Recognition of phenylacetate-coenzyme A ligase by a nanobody

A phenylalanine projects from a helix of phenylacetate-coenzyme A ligase from Clostridiales bacterium, offering an aromatic ring amid aliphatic and charged side chains. This helix and a nearby strand form the site addressed by a designed nanobody. None of the binders here has been made or tested, and all structures and binding effects are computed.

Target sequence: MDKVKGRSDDMLKIRGVNVFPSQIESVIVGNDKIGGHYQLVVRREGFADTLEVKVELVDAKILESFQDIEKLKKDLQHNLETVLGIQCKITILEPKTLERFVGKAQRIVDLRSK

Starting nanobody: QVQLVESGGGLVQAGDSLRLSCAASGLTNSIFIMGWFRQAPGREREFVASIRWSTGTTYGTDSVKGRFAISRDNAKNTMYLQMNSLKPEDTAVYYCAALLRLRGVLDSTYWGQGTQVTVSS

Modelled complex:
């Protein structure tokens, strides 16, 4: 089992909206071009919090087509914003680019000053 | 970051040719793929053609196959679109786009301002 199910105790509140890692996972499972590894980065930028969602490609073959890369970005952007209810930045990484720590990948990096 | 400047658009007659240019400046060493997109009034932006920067491998959408040819000059960091046998349906703003890759990260797509191509019948 390559992901954990259930309501996460890692809930984030971003611009008044509750964001759960399970919402991100639901989008990732539904896209066959994206692997199960992801990272969420939260920042305070000016007067608003921002969310960046980093995902890994399953296979580097999509890099052969600019059209396919742009479609993937557009689809992920739409699907994530629909599920989360907030706009987010999508960062697509080549396979095996996210760090692997003992056990599980670090999923949440909250950089807001509090 | 990368800046992209298109040129070469204009008003032409059906059957004419045009050559578009896109000059890249800034962090050009990280350019992974460049391409052309176009947007006609009231329509979504659509892909036209692309070129893998290191290999020169090209791909073009079916509607322009055999009529448009994409190329590049690495020394000038410039991409070209040779458009032949133009049709009124090719009327659009043509955008240059670049995707950078840095340390395994596909960066944001960078876009030019666009250049208008108008093909009258």
């Amino acid at each position: 089992m390559d992901k954990v199910k259930g309501r996460s105790d890692d809930m984030l509140k971003i611009r008044g909206v509750n964001v759960f890692p399970s919402q991100i996972e639901s989008v990732i499972v539904g896209n066959d071009k994206i692997g199960g590894h992801y990272q969420l980065v939260v920042r305070r930028e000016g007067f608003a919090d921002t969310l960046e969602v980093k995902v890994e490609l399953v296979d580097a073959k999509i890099l052969e087509s600019f059209q396919d890369i742009e479609k993937l970005k557009k689809d992920l952007q739409h699907n994530l914003e629909t599920v989360l209810g907030i706009q987010c930045k999508i960062t697509i990484l080549e396979p095996k680019t996210l760090e692997r720590f003992v056990g599980k990948a670090q999923r949440i990096v909250d950089l807001r000053s509090k | 970051q990368v800046q992209l400047v298109e040129s070469g658009g204009g008003l032409v007659q059906a059957g004419d040719s045009l050559r578009l240019s896109c000059a890249a400046s800034g962090l050009t060493n990280s350019i992974f793929i460049m391409g052309w997109f176009r947007q006609a009034p009231g329509r979504e932006r659509e892909f036209v053609a692309s070129i893998r920067w290191s290999t020169g491998t090209t791909y073009g959408t079916d509607s322009v196959k055999g009529r448009f040819a994409i190329s590049r000059d690495n020394a000038k960091n410039t991409m070209y679109l040779q458009m032949n046998s133009l049709k009124p349906e090719d009327t659009a703003v043509y955008y240059c786009a670049a995707l950078l890759r840095l340390r395994g990260v596909l960066d944001s797509t960078y876009w030019g301002q666009g250049t208008q191509v108008t093909v009258s019948s």

Numbering runs sequentially along each chain and follows no antibody scheme. At the start, the binder's I33, F37, S50, A97, L99 and T109 surround target F66. In CDR3, G104 and L106 form backbone hydrogen bonds with target E94 and I92, respectively. Each mutant is built on the current lead, the best nanobody so far, and only mutants that improve on it are carried forward.

After G104D, V105I and T109I, the binder is predicted to hold the target more loosely than the starting design does. The original residues bond to target E94, rest on target L93, and hydrogen-bond to target E70 and K73, respectively. The mutant cannot be placed reliably, so no single mutation can be blamed.

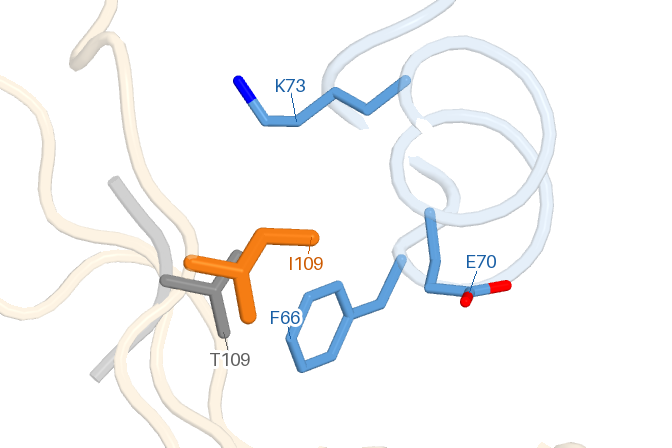
T109I is shown beside target F66, E70 and K73, with the old side chain gray, the new one orange and target residues blue. These views use one predicted model apiece and draw its polar contacts as dashes; only those that persist from model to model count as bonds in the text.

With S108D in CDR3, interaction is expected to be favoured, and this mutant becomes the current lead. Serine only grazes target K73, while aspartate lies at the edge of K73, K89 and I90. Contact remains light, but a negative charge plausibly suits the neighbouring lysines.

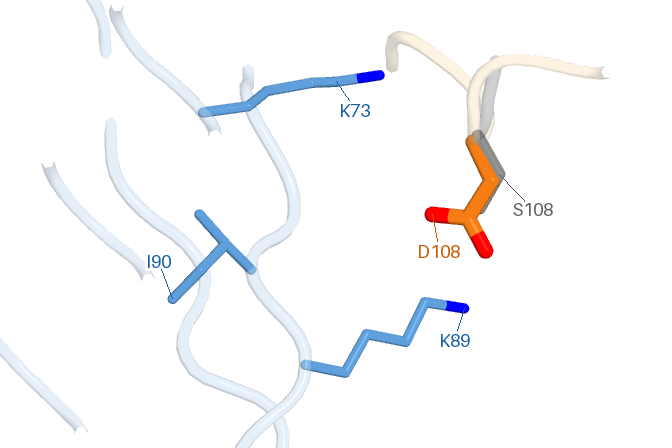
S108D is shown with target K73, K89 and I90.

Upon S50D, G104L and T109Q, the complex is predicted to form far less readily. No dependable model of it emerges. Binder S50 normally lies against target F66, where burying a carboxylate could be costly, but the larger side chains near target E94 and E70 may also contribute.

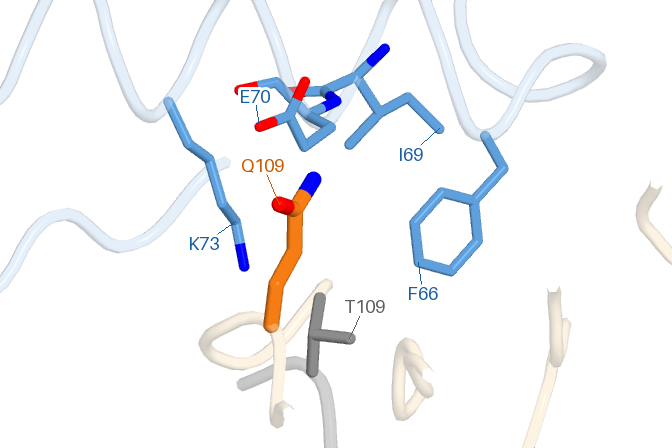
T109Q is shown with target F66, I69, E70 and K73.

After I33N in CDR1, the modelled grip is looser than the current lead's. Asparagine still meets target F66 and bonds to the backbone of target L63. Binder R52 trades its own bond there for a salt bridge to target E64, and binder E44 pairs with target K74. These polar gains apparently fail to repay the loss of a hydrocarbon side chain beside the ring.

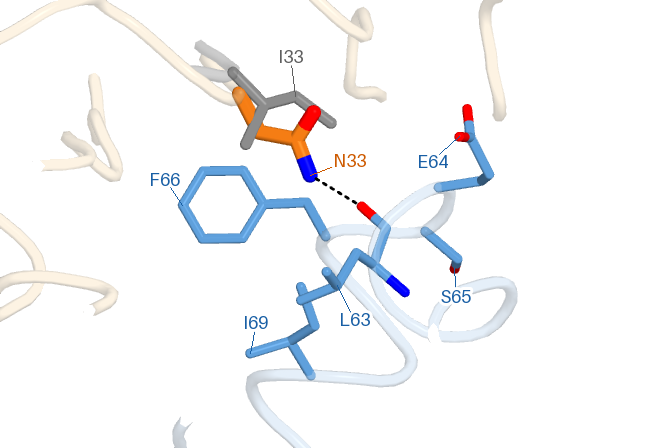
I33N is shown with target L63, E64 and F66.

With F32V and L106W, predicted interaction is strongly disfavoured. Both original residues lean on target L63, and the leucine also meets target I92. Tryptophan may be too bulky here, but the mutant's position is uncertain and the two effects cannot be separated.

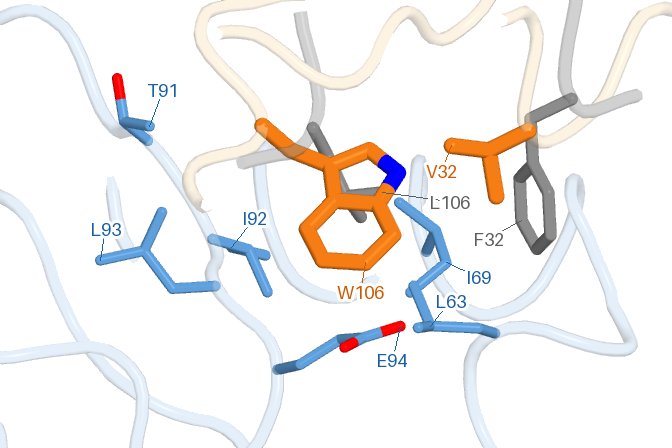
L106W and F32V are shown with target L63, I69 and I92.

Upon G104S, D108E and T109R, the complex is expected to form less readily. Serine keeps the backbone bond to target E94 and adds contact with E94 and T97. Glutamate finds no lasting partner, while arginine stays on target F66 without threonine's bonds to E70 and K73. Binder L106 also loses its packing against target I92, leaving several possible causes.

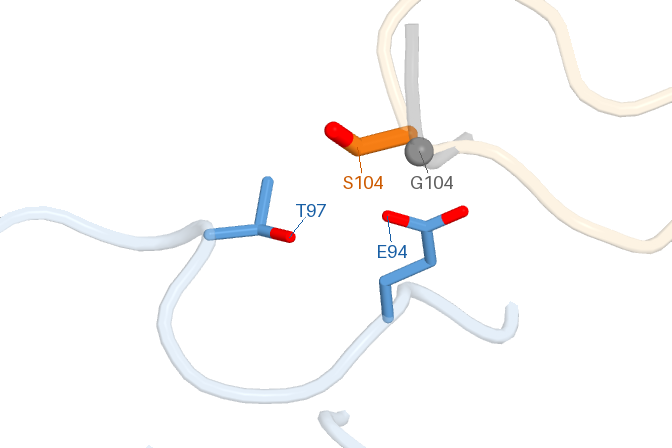
G104S is shown with target E94 and T97.

After V105T, the binder is predicted to hold on more loosely. Both side chains rest against target L93 and are nearly the same shape. The likely cost is that of putting a hydroxyl in place of a methyl beside a leucine, which offers it no side-chain hydrogen bond.

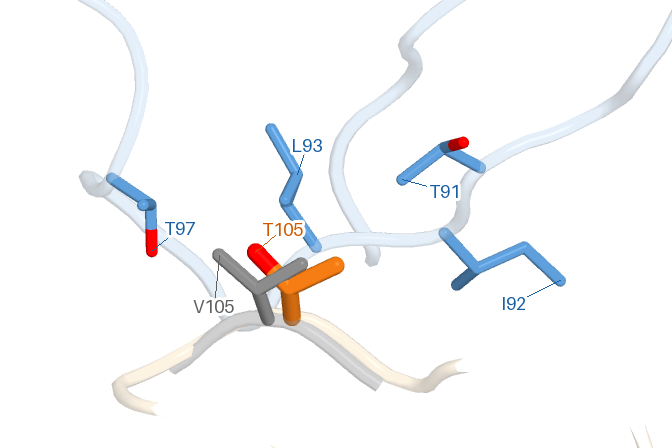
V105T is shown with target T91, L93 and T97.

With F32L and R101L, computed interaction is favoured, and both mutations enter the current lead. L32 preserves the hydrophobic contact with target L63. L101 lies against target E94 where arginine made a salt bridge, and binder R52 loses its bond to target L63. The salt bridge is evidently dispensable, although the contacts do not explain the gain.

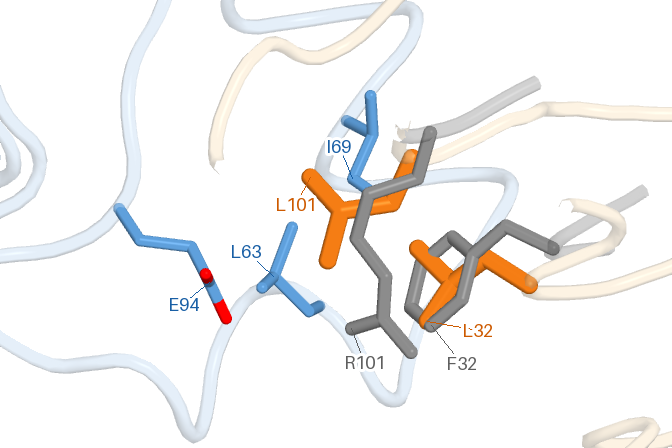
F32L and R101L are shown with target L63, I69 and E94.

Upon S50G, G104P and V105I, the modelled complex forms far less readily. Glycine gives up serine's contact with target F66, proline stays beside target E94 and reaches T97, and isoleucine remains on target L93. Binder Y59 and R103 gain polar contacts, but a gap beside the ring or strain in CDR3 may outweigh them.

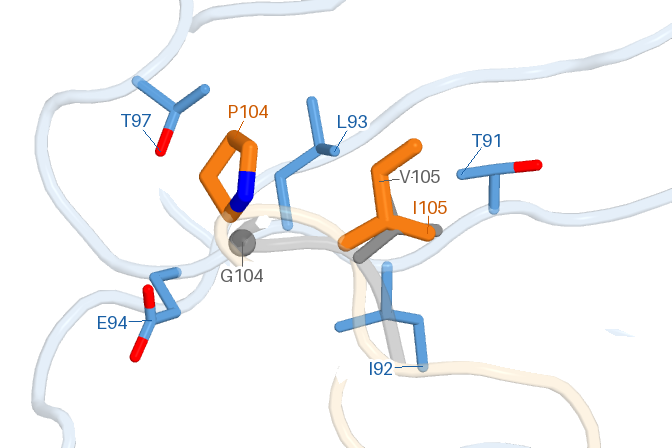
G104P and V105I are shown with target L93, E94 and T97.

After L32P and D107Y, the predicted hold is much looser. Proline leaves target L63, and tyrosine settles there, giving up the bond from the backbone of D107 to target K73. Binder G104, V105 and L106 lose their respective contacts with target E94, L93 and L63, suggesting that CDR3 is pulled out of place.

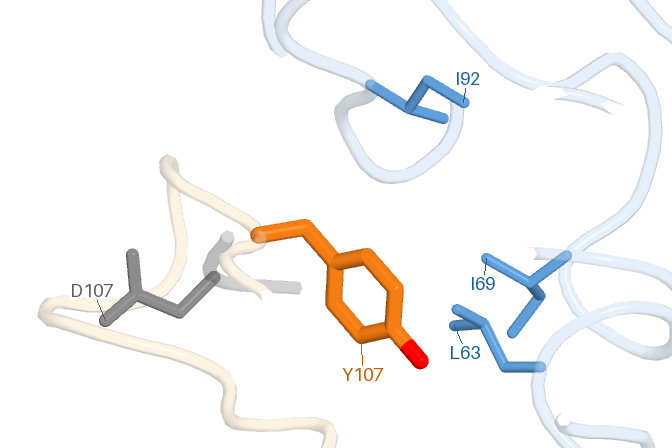
D107Y is shown with target L63, I69 and I92, the old binder laid onto the new pose.

With L101I, G104S and L106I, interaction is expected to be disfavoured. The isoleucines keep the leucines' contacts with target E94, L63 and I92, and serine even adds a hydrogen bond to E94. The contacts offer no explanation, though all three mutations could restrict the loop's backbone.

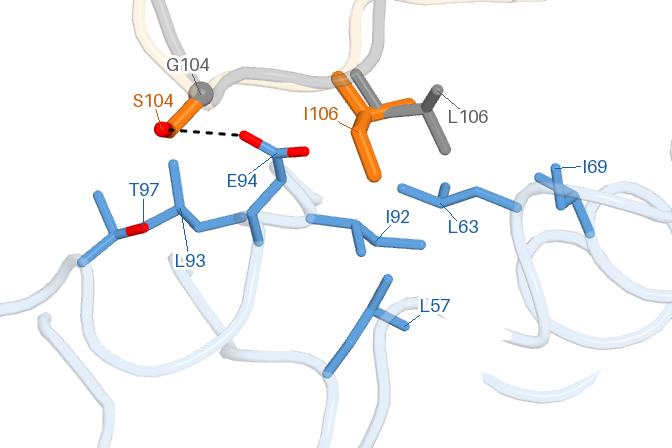
L106I and G104S are shown with target L63, I92, E94 and T97.

Upon V105H, the complex is predicted to form far less readily. Histidine keeps valine's contact with target L93 and extends to T91. Taken with the threonine mutant, this suggests that a compact, nonpolar side chain matters more here than added reach.

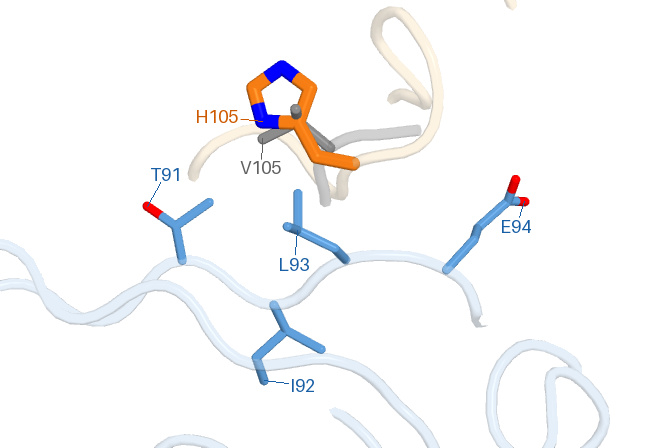
V105H is shown with target T91 and L93.

After S50I and L99V, the computed grip is much weaker. Both original residues flank target F66, and the leucine also meets target I69. Enlarging one wall of this pocket while shortening another may spoil the fit, but there is no trustworthy bound arrangement to confirm it.

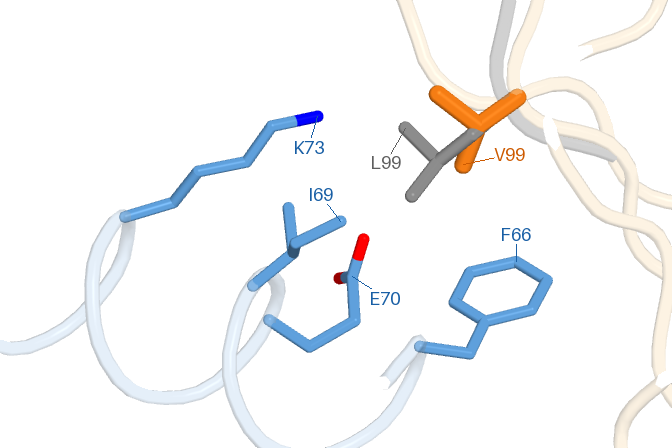
L99V is shown with target F66 and I69, the mutant laid onto the earlier design's pose.

With R52S, L102I and T109P, predicted interaction is favoured, and all three mutations join the current lead. Where arginine merely brushed the helix, serine hydrogen-bonds to target E64, as binder T55 now does too, while binder I33 and Y59 close on target S65. Position 102 has no regular partner before or after. Proline stays against target F66 but gives up the bonds to E70 and K73. Binder L106 also leaves target L63, and binder D107 loses its bond to target K73. Closer seating of CDR2 may outweigh these losses, though no single mutation can be credited.

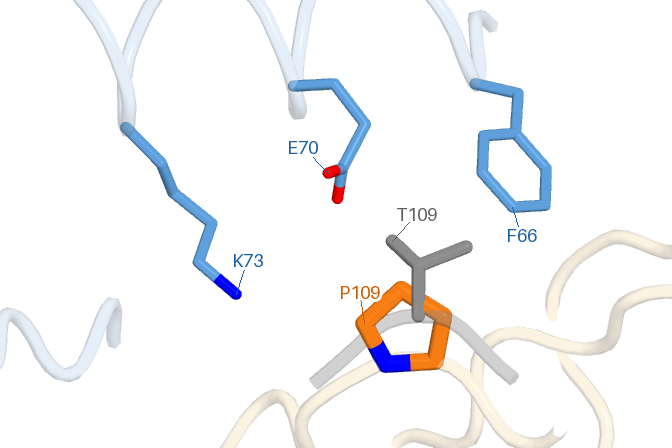
T109P is shown with target F66, E70 and K73.

Upon I33N, S52R and D107L, the modelled complex forms about as readily, and the current lead stands. Asparagine again bonds to the backbone of target L63, and arginine forms a salt bridge with target E64 as binder T55 lets go of it. Leucine loses aspartate's faint contact with target K73. Gains and losses may simply cancel.

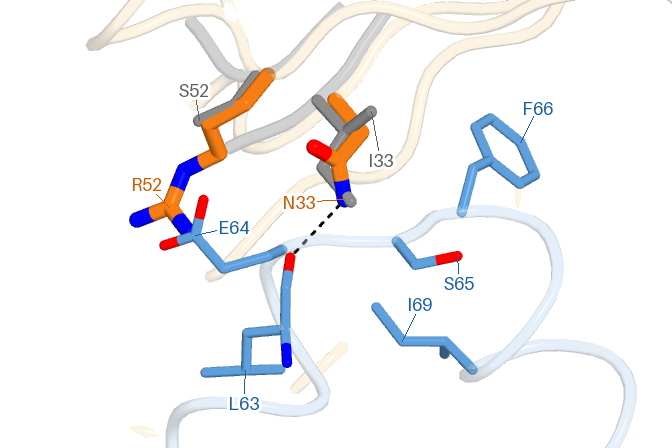
I33N and S52R are shown with target L63, E64 and F66.

After L101Q and L106M, the binder is expected to hold on far more loosely. The leucines' contacts with target E94, I69 and I92 disappear and the nanobody shifts. Its backbone bonds to target I92 and E94 break, as do the CDR2 bonds to target E64, suggesting that one or both leucines help position the whole interface.

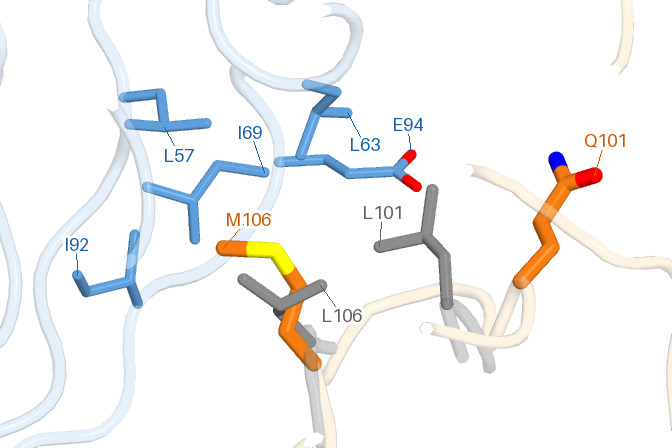
L106M and L101Q are shown with target I69, I92 and E94.

With I33P, S52A and G104T, computed interaction is disfavoured. Proline still meets target F66, and threonine keeps the backbone bond to target E94 while touching T97. Alanine, however, has no hydroxyl for target E64. Binder T55 also releases E64 and binder D108 loses a salt bridge to target K89, so lost polar contacts are a plausible cause.

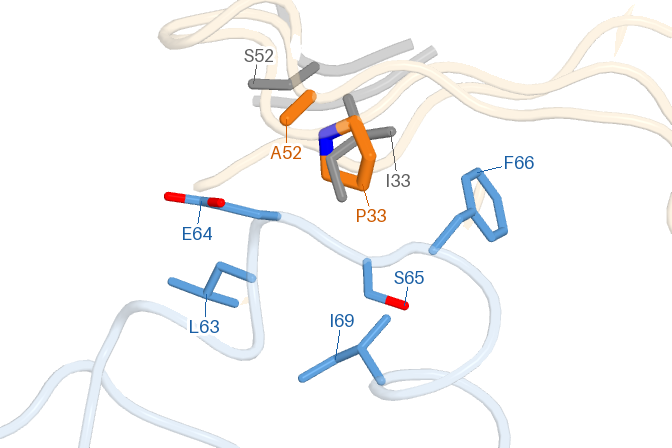
I33P and S52A are shown with target L63, E64 and F66.

Upon I33S, S52K and Y59N, the complex is predicted to form far less readily. Serine scarcely reaches target F66, and lysine lies against target E64, which loses its bonds to binder positions 52 and 55. Asparagine swaps tyrosine's contact with target S65 for a hydrogen bond to Q67. The helix probably loses too much of its close packing.

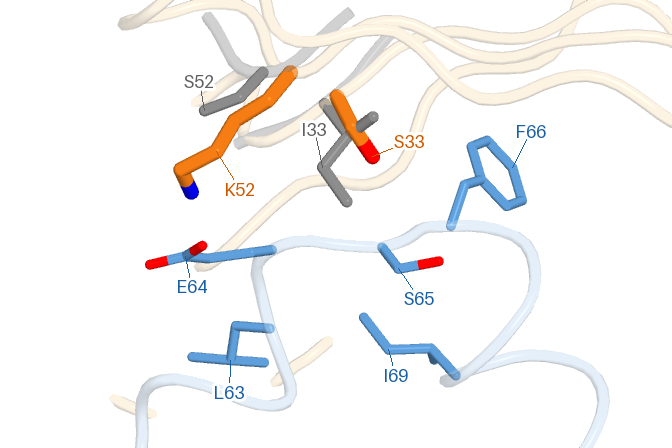
I33S and S52K are shown with target E64, S65 and F66.

The best design overall carries F32L, R52S, R101L, L102I, S108D and T109P. It is predicted to bind far better than the starting nanobody, with moderate confidence in the modelled interface.

Final nanobody: QVQLVESGGGLVQAGDSLRLSCAASGLTNSILIMGWFRQAPGREREFVASISWSTGTTYGTDSVKGRFAISRDNAKNTMYLQMNSLKPEDTAVYYCAALLLIRGVLDDPYWGQGTQVTVSS

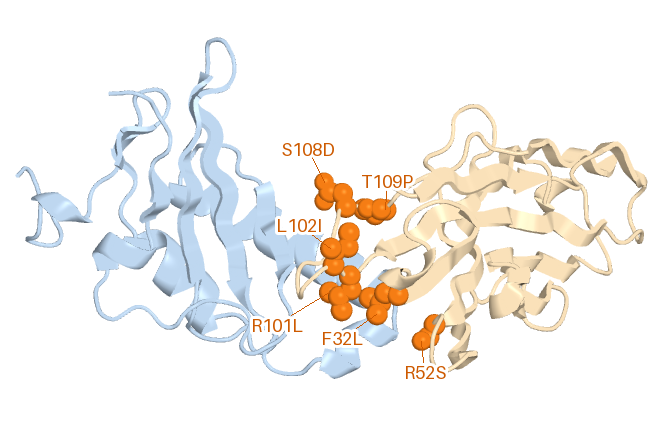
The whole final complex is shown with the target pale blue, the binder pale orange and the side chains that differ from the start as orange spheres.

The predictions favour a snug, largely nonpolar enclosure for target F66, built from binder I33, F37, S50, A97, L99 and P109, with binder L32 on target L63. They also favour a CDR3 whose backbone pairs with target I92 and E94, with glycine at 104, valine at 105 and leucines at 101 and 106. Polar groups suit the rim, where binder S52 and T55 offer hydroxyls to target E64 and binder D108 forms salt bridges with target K73 and K89.

Single mutations give the clearest guidance, which is to place aspartate at 108 and avoid polar replacements at 33 and 105. Replacing S50, L99, G104 or L106 also looks unfavourable, though that evidence comes only from combined mutations. An added hydrogen bond or salt bridge is no assurance of better predicted binding, particularly when it comes at the expense of hydrophobic fit.